Student: The target is a metal-dependent hydrolase from unclassified Elusimicrobiota, with this sequence: MAACITPKRVNVKPAEAEVKFQRLVSAWAKKIHAEPSRIRFQKMTKKWASCSTAGQITFNTALFAKSRKFQEAVVVHELVHLLVPNHGKLFRSIFLSFVPVGEKIFKGVSC

The starting binder is this nanobody: EVQLVESGGGLVQAGGSLRLSCVASGISKSLDNVAWYRQPPGNERDWVATIINGLTLYADSVKGRFTVSRDNAKNTLYLQMNSLEPEDTATYYCWDINKKIWGQGTLVTVSS

A model of the two together, with the target as the first chain:
């Protein structure tokens, strides 16, 4: 019966996952031309990320276990907040230009 | 220290064309990330078109009729408006996305 235990998913260690995620953020920041003032990682219960008015972006550590496409959508979403206020149409148009399926990616997704 | 001035508005018949200009002046007058907005009478400002980081984006209501362009040597943003309809009647504003500065606007009236 011990052999019936579902194997624990092998995750990259938190420090390695953080470095890999930071590289993803840096690559997108260059592509979008939007540089955060600071990047932090924190376990969150209600959000995937947040962006302060000063340009600090905090990413939920739960993102490390999500697909690359989900991670990219969250990263781009937060980086676009550095460019424009959330005015709806402009924000949405910029976001979808980089992540064409971004709204579909976010719809119905939960941990 | 930077100022945006729109021009080229006026009265035009439906089906007509108009070209708007937005000229940046002042100390930091480059136009990199820019947008056109419009405010119909009695309504809120609504996004029209944007140039941002090499992308050119349009609101669905103007796709195929309006063209945004930029002349960096002249620090000027343009909006070419074709096949104008009465619903395009509005005050048109340019907006510098990076500097968060609005122009004063230019009125476009499209008569039927």
């Amino acid at each position: 019966m011990a052999a019936c235990i579902t194997p624990k998913r092998v995750n990259v260690k938190p420090a390695e996952a953080e470095v890999k995620f930071q590289r993803l953020v840096s690559a997108w920041a260059k592509k979008i031309h939007a540089e955060p003032s600071r990047i932090r990682f924190q376990k969150m219960t209600k959000k995937w990320a947040s962006c302060s008015t000063a340009g600090q972006i905090t990413f939920n550590t739960a993102l490390f276990a999500k697909s690359r496409k989900f991670q990219e959508a969250v990263v781009v979403h937060e980086l676009v907040h550095l460019l424009v206020p959330n005015h709806g149409k402009l924000f949405r148009s910029i976001f979808l230009s980089f992540v064409p399926v971004g709204e579909k990616i976010f719809k119905g997704v939960s941990c | 220290e930077v100022q945006l001035v729109e021009s080229g508005g006026g009265l035009v018949q439906a089906g007509g064309s108009l070209r708007l200009s937005c000229v940046a002046s002042g100390i930091s007058k480059s136009l990199d990330n820019v947008a056109w907005y419009r405010q119909p009478p009695g309504n809120e400002r609504d996004w029209v078109a944007t140039i941002i980081n090499g992308l050119t984006l349009y609101a669905d209501s103007v796709k195929g009729r309006f063209t945004v362009s930029r002349d960096n040597a002249k620090n000027t943003l343009y909006l070419q408006m074709n096949s104008l309809e009465p619903e395009d009647t509005a005050t048109y504003y340019c907006w510098d996305i990076n500097k968060k500065i609005w122009g004063q606007g230019t009125l476009v009236t499209v008569s039927s």

Tutor: Every structure and outcome here is a computational prediction, and none has been confirmed by experiment.

Student: What happens with the binder changes T50→L in CDR2 and I97→W in CDR3?

Tutor: The pair is computed to be unfavorable, so the starting design remains the baseline. There, binder T50 rests against target L90, and binder I97 just grazes target L83. The variant cannot be placed on the target with confidence. Both new side chains are larger and may crowd these leucines, but neither can be blamed individually.

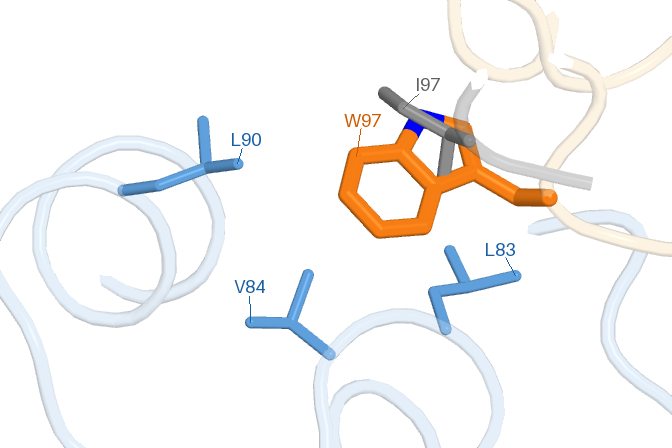
Binder I97→W beside target L83, V84 and L90, with the old side chain gray, the new one orange and target residues blue. Throughout, dashed lines are the polar contacts of just the one model drawn; a bond that most other predictions lack is treated as absent in the text.

Student: What about I52→Y in CDR2?

Tutor: That change is computed to be strongly unfavorable. Binder I52 lies against target L83 and I94, and with tyrosine no reliable complex emerges. Isoleucine is a compact, nonpolar partner for those side chains, whereas a broad ring tipped with a hydroxyl probably fits poorly between them.

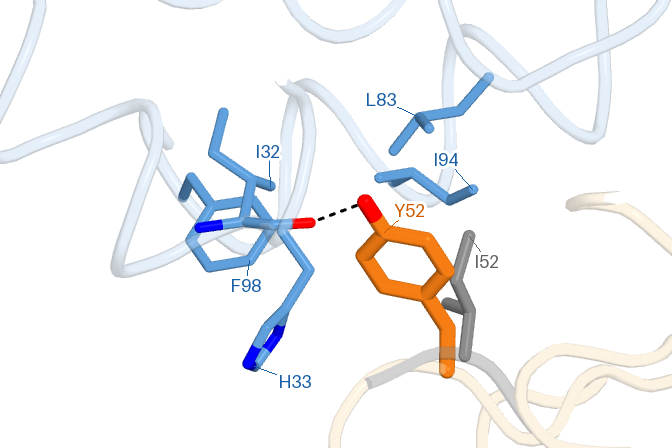
Binder I52→Y among target I32, H33, L83, I94 and F98.

Student: And next door in the loop, N53→F?

Tutor: It is computed to be unfavorable. Binder N53 hydrogen-bonds to the backbone of target I32 and leans on target H33, while the variant's placement is uncertain. A phenyl ring cannot form that hydrogen bond, and it may also be too large here.

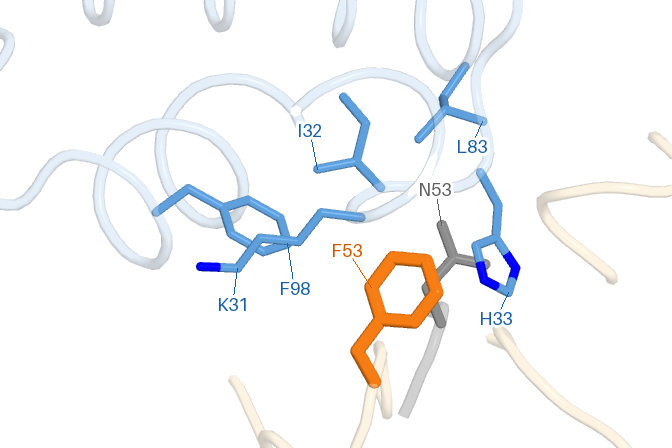
Binder N53→F near target K31, I32, H33 and F98.

Student: How does N53→D compare with the baseline?

Tutor: Aspartate is computed to be highly unfavorable, and it yields no trustworthy arrangement. It is about the size of asparagine, but replaces a hydrogen-bond donor with a negative charge. That charge is plausibly costly beside the backbone carbonyl of target I32.

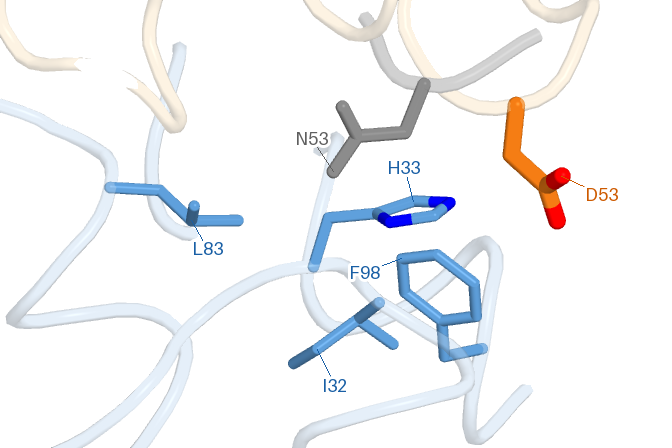
Binder N53→D with target I32, H33, L83 and F98.

Student: What does N53→W do?

Tutor: This too is computed to be unfavorable. The prediction is too uncertain to show what replaces asparagine's contacts with target I32 and H33. Tryptophan can donate a hydrogen bond, but from a large, rigid ring, so together with phenylalanine it suggests that bulk is unwelcome.

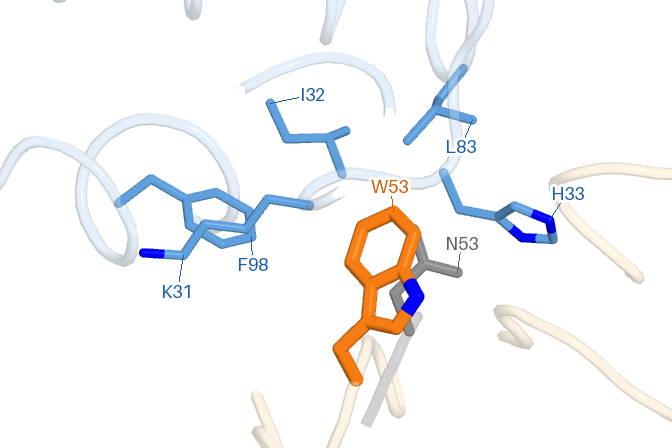
Binder N53→W alongside target K31, I32, H33 and F98.

Student: How about I97→V in CDR3?

Tutor: Shortening that side chain is computed to be unfavorable. Binder I97 only just reaches target L83, and the valine variant has no dependable position on the target. Valine is a carbon smaller and may fall short of even that light hydrophobic contact.

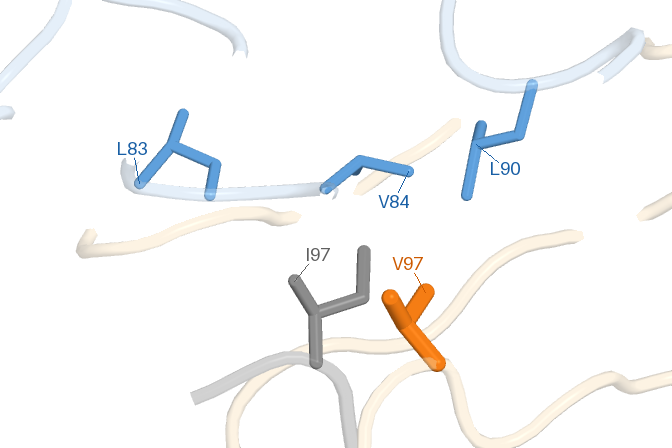
Binder I97→V near target L83, V84 and L90.

Student: What comes of T50→F?

Tutor: The variant is computed to be unfavorable. Binder T50 sits against target L90, but with phenylalanine the complex is poorly defined. A nonpolar neighbor does not guarantee room for a ring, and the small threonine may already fill the available space.

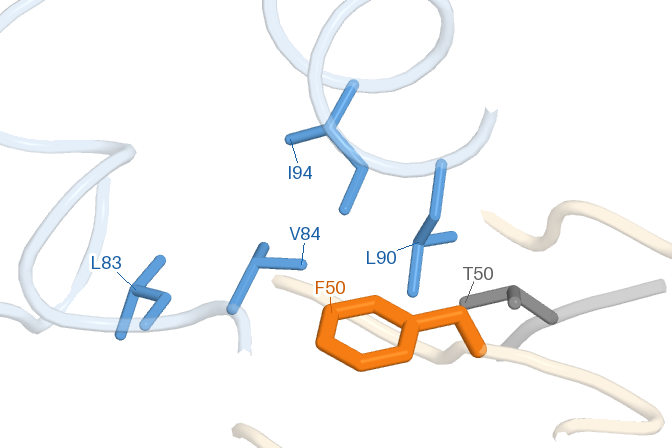
Binder T50→F with target L83, V84, L90 and I94.

Student: Suppose N33→L in CDR1 comes together with N53→G?

Tutor: Together they are computed to be unfavorable. In the baseline, binder N33 has no persistent target contact, while binder N53 bonds to the backbone of target I32. The variant loses both amide side chains and gives no convincing complex, so the contacts cannot tell us which change is responsible.

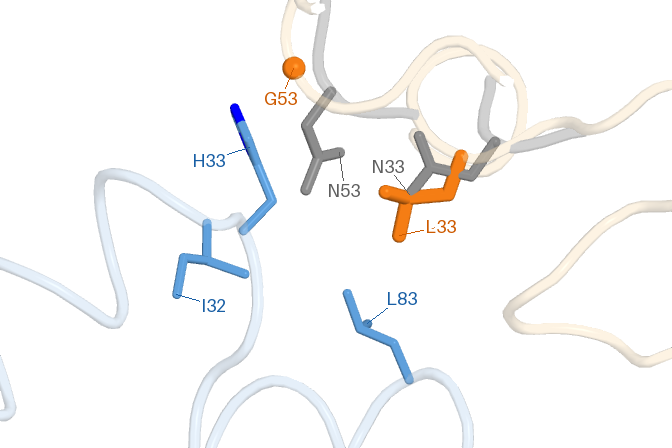
Binder N53→G and N33→L beside target I32, H33 and L83.

Student: And L57→S, farther along CDR2?

Tutor: Serine there is computed to be unfavorable. Binder L57 covers S93 and I94 on a target helix, and without it the binder's placement becomes doubtful. A short polar side chain probably leaves that stretch of helix poorly covered.

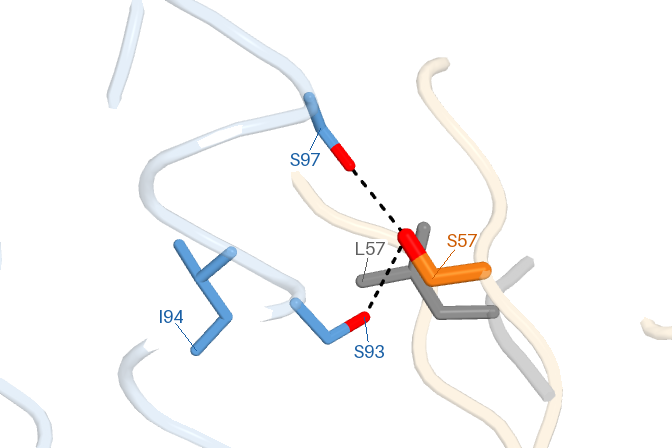
Binder L57→S opposite target S93, I94 and S97.

Student: What is the effect of T50→D?

Tutor: It is computed to be very unfavorable. Threonine's contact with target L90 gives way to a complex too uncertain to interpret. A carboxylate is costly to pull out of water, and a leucine offers nothing to compensate, which may explain the size of the setback.

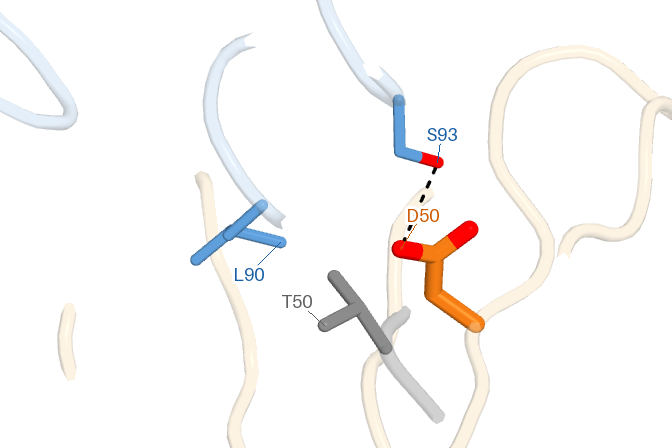
Binder T50→D next to target L90 and S93.

Student: What about V34→A in CDR1 combined with N53→G?

Tutor: That combination is computed to be roughly neutral, and the baseline stays. Binder position 34 makes no lasting target contact either way, and binder G53 only brushes target K31, I32, H33 and F98. The nanobody shifts, however: its D32 meets target H33, and its N33 hydrogen-bonds to the backbone of target I32 and H33. Meanwhile its framework residues D46 and W47 lose target K89, including the D46 salt bridge. The gains and losses appear to cancel.

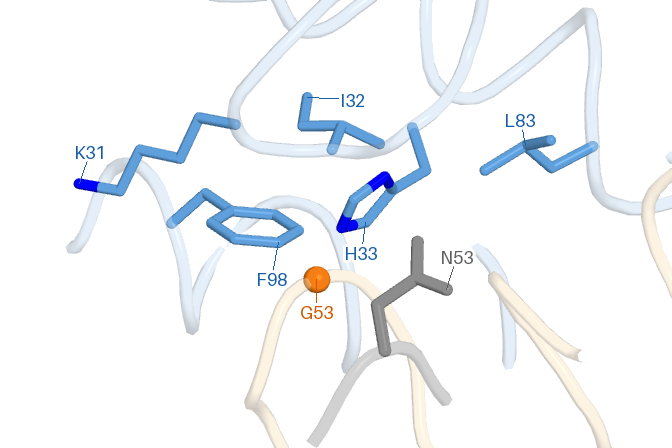
Binder N53→G among target K31, I32, H33 and F98.

Student: How does L57→Y fare?

Tutor: Tyrosine is computed to be unfavorable, with no reliable picture of what replaces leucine's packing against target S93 and I94. Taken with the serine result, this suggests that the helix prefers a medium-sized aliphatic partner.

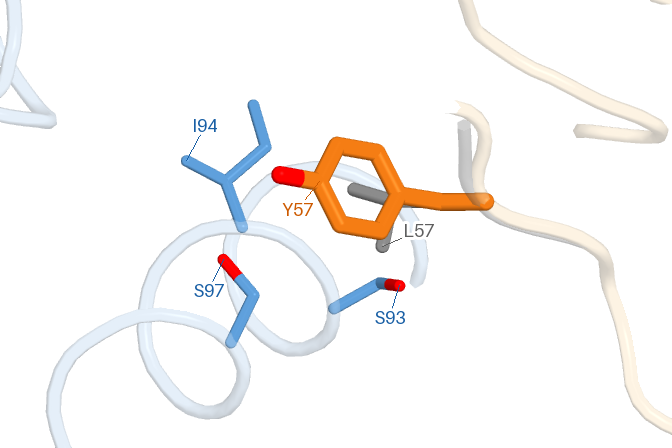
Binder L57→Y, overlaid on the baseline's pose, with target S93, I94 and S97.

Student: And N53→S?

Tutor: This change is computed to be favorable, and the variant becomes the baseline. Binder S53 keeps the hydrogen bond to the backbone of target I32 and adds one to that of target K31, though it no longer leans on target H33. Binder D32 now rests against and hydrogen-bonds to that histidine, and binder N33 bonds to the backbone of target I32. Binder D46 loses its packing against target K89. The smaller side chain seems to let CDR1 settle against the target.

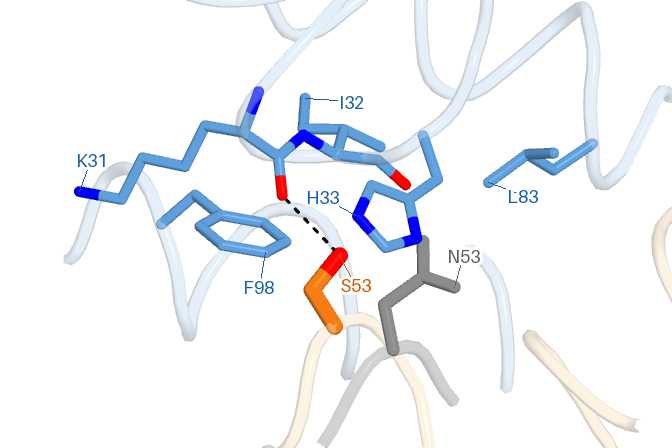
Binder N53→S near target K31, I32, H33 and F98.

Student: From that baseline, what does N98→R in CDR3 do?

Tutor: Arginine is computed to be unfavorable. Binder N98 hydrogen-bonds to the backbone of target H33, whereas R98 merely skims that residue. Binder D32 also loses its hold on target H33, and binder N33 its bond to target I32. The long, charged side chain apparently disturbs a polar network that the short amide fits.

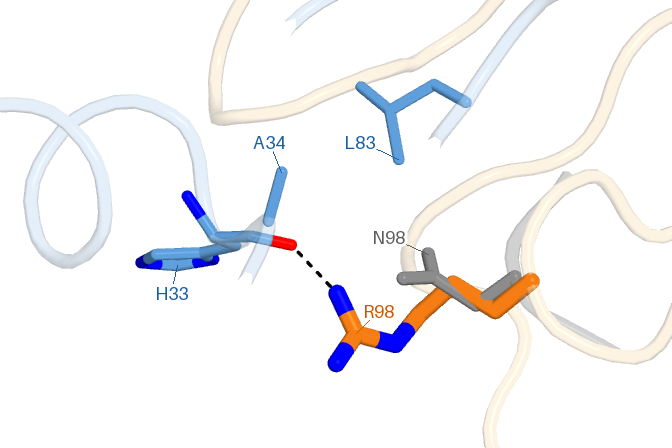
Binder N98→R beside target H33, A34 and L83.

Student: What about N33→D?

Tutor: That is computed to be strongly unfavorable. Binder N33 bonds to the backbone of target I32, and the aspartate variant finds no credible placement. As at binder position 53, the likely problem is a negative charge that cannot donate a hydrogen bond to backbone carbonyls.

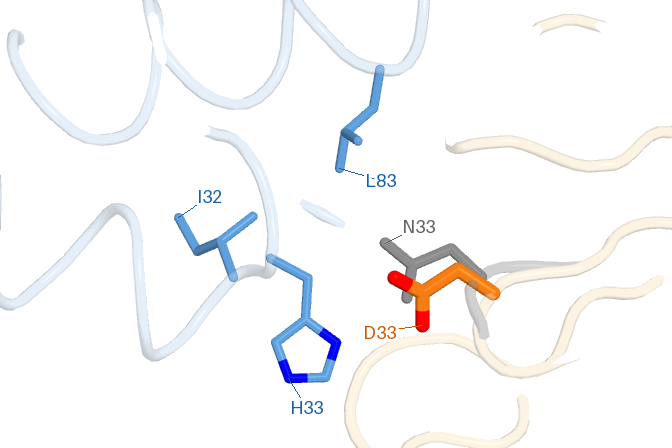
Binder N33→D with target I32, H33 and L83.

Student: How do N33→W and I97→L work together?

Tutor: The pair is computed to be unfavorable. Binder W33 keeps the backbone bond to target I32, adds one to target H33, and presses against these residues and target L83. But binder D32 loses its packing with target H33, and binder S53 its bond to target I32. Where binder I97 sits firmly against target L83, L97 only grazes target L83, V84 and L90. Tryptophan may gain contacts at its neighbors' expense, although this variant cannot separate the changes.

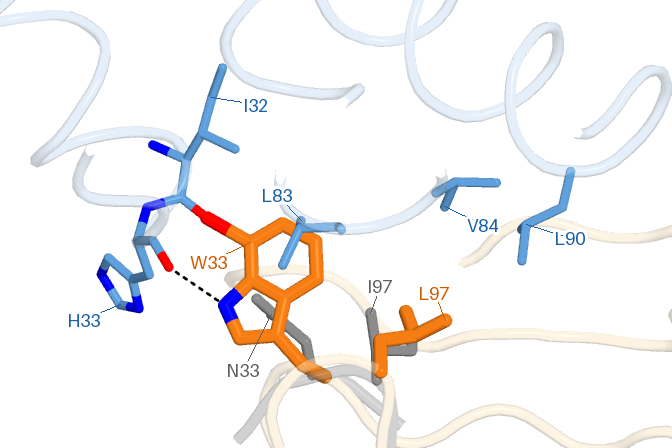
Binder N33→W and I97→L among target I32, H33, L83, V84 and L90.

Student: What happens with S53→G plus L57→I?

Tutor: Those changes are computed to be favorable, and both enter the baseline. Binder G53 gives up serine's hydrogen bonds and has only faint contact with target K31, I32 and F98. Binder I57 retains target S93 and I94 and also reaches target S97. Nearby, binder I52 gains target I32 and F98, and binder L55 gains target S97. Broader packing across CDR2 may outweigh the lost bonds, but this variant alone credits neither change.

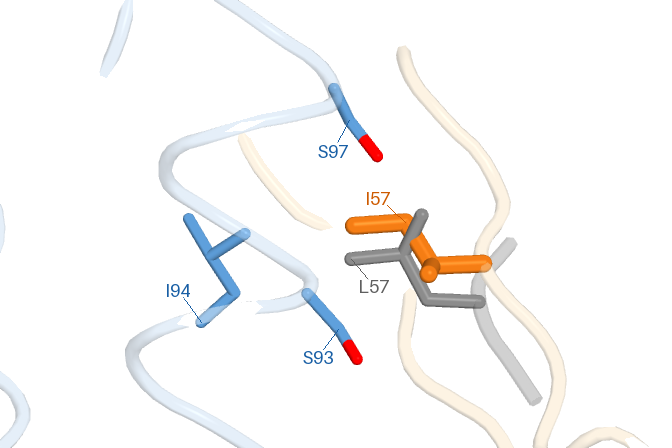
Binder L57→I facing target S93, I94 and S97.

Student: And I97→L by itself?

Tutor: Alone, it is computed to be favorable and is carried into the baseline. Binder L97 lies against target L83, as isoleucine does. The gains are elsewhere: binder N33 adds a bond to the backbone of target H33, and binder I52 picks up target L83. Leucine has isoleucine's size with different branching, which may help its neighbors settle. That casts suspicion on tryptophan in the earlier pairing with N33→W, though the baseline differs.

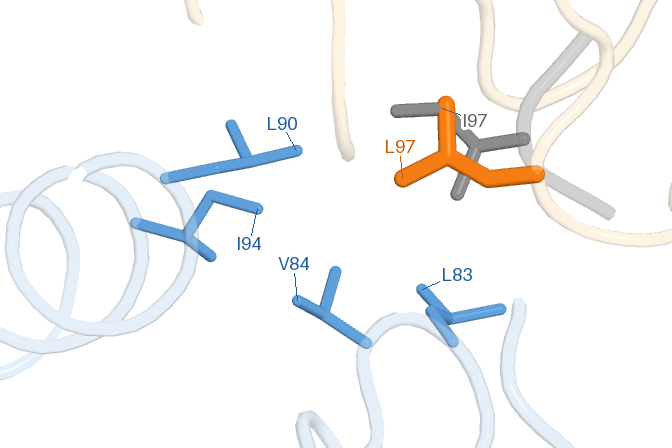
Binder I97→L near target L83, V84, L90 and I94.

Student: What does the reversal I57→L do?

Tutor: It is computed to be about neutral, so the baseline keeps isoleucine. Binder L57 still covers target S93 and I94 but misses target S97, and binder I52 loses target F98. Those contacts seem to matter little, which suggests that S53→G supplies most of the benefit of its pairing with L57→I.

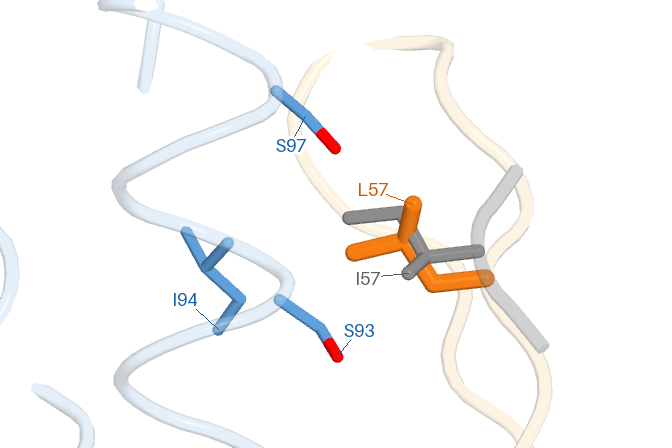
Binder I57→L alongside target S93, I94 and S97.

Student: Which design is best overall?

Tutor: The one carrying N53→G, L57→I and I97→L. It is computed to be far more favorable than the start, with moderate confidence in its predicted interface.

Its sequence is: EVQLVESGGGLVQAGGSLRLSCVASGISKSLDNVAWYRQPPGNERDWVATIIGGLTIYADSVKGRFTVSRDNAKNTLYLQMNSLEPEDTATYYCWDLNKKIWGQGTLVTVSS

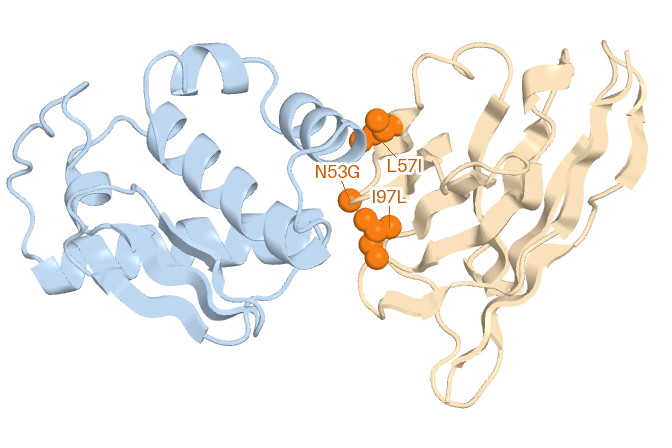
The whole final complex, with the target pale blue, the binder pale orange and side chains that differ from the start as orange spheres.

Student: So what does this target want from a binder?

Tutor: The predictions favor medium-sized aliphatic side chains against its helices. Binder I52 is central, meeting target I32, L83, I94 and F98. Binder L55 covers target S97 and F98, and either isoleucine or leucine at binder position 57 covers target S93 and I94. Leucine is preferred at binder position 97, against target L83, while the binder's framework W47 lies over target L90 and S93.

They also favor hydrogen bonds beside that patch, mostly to the target's backbone. Binder N33 bonds to target I32 and H33, binder N98 to target H33, and binder K100 to target L82, while binder D32 engages the histidine itself. Short, neutral amides suit binder positions 33 and 98, and position 53 does best small and uncharged, as serine or glycine.

The predictions argue most strongly against aspartate at binder positions 33, 50 and 53, and tyrosine at 52. They also disfavor aromatic rings at 50, 53 and 57, arginine at 98, and shrinking 57 to serine or 97 to valine. Overall, they favor a close fit over added bulk.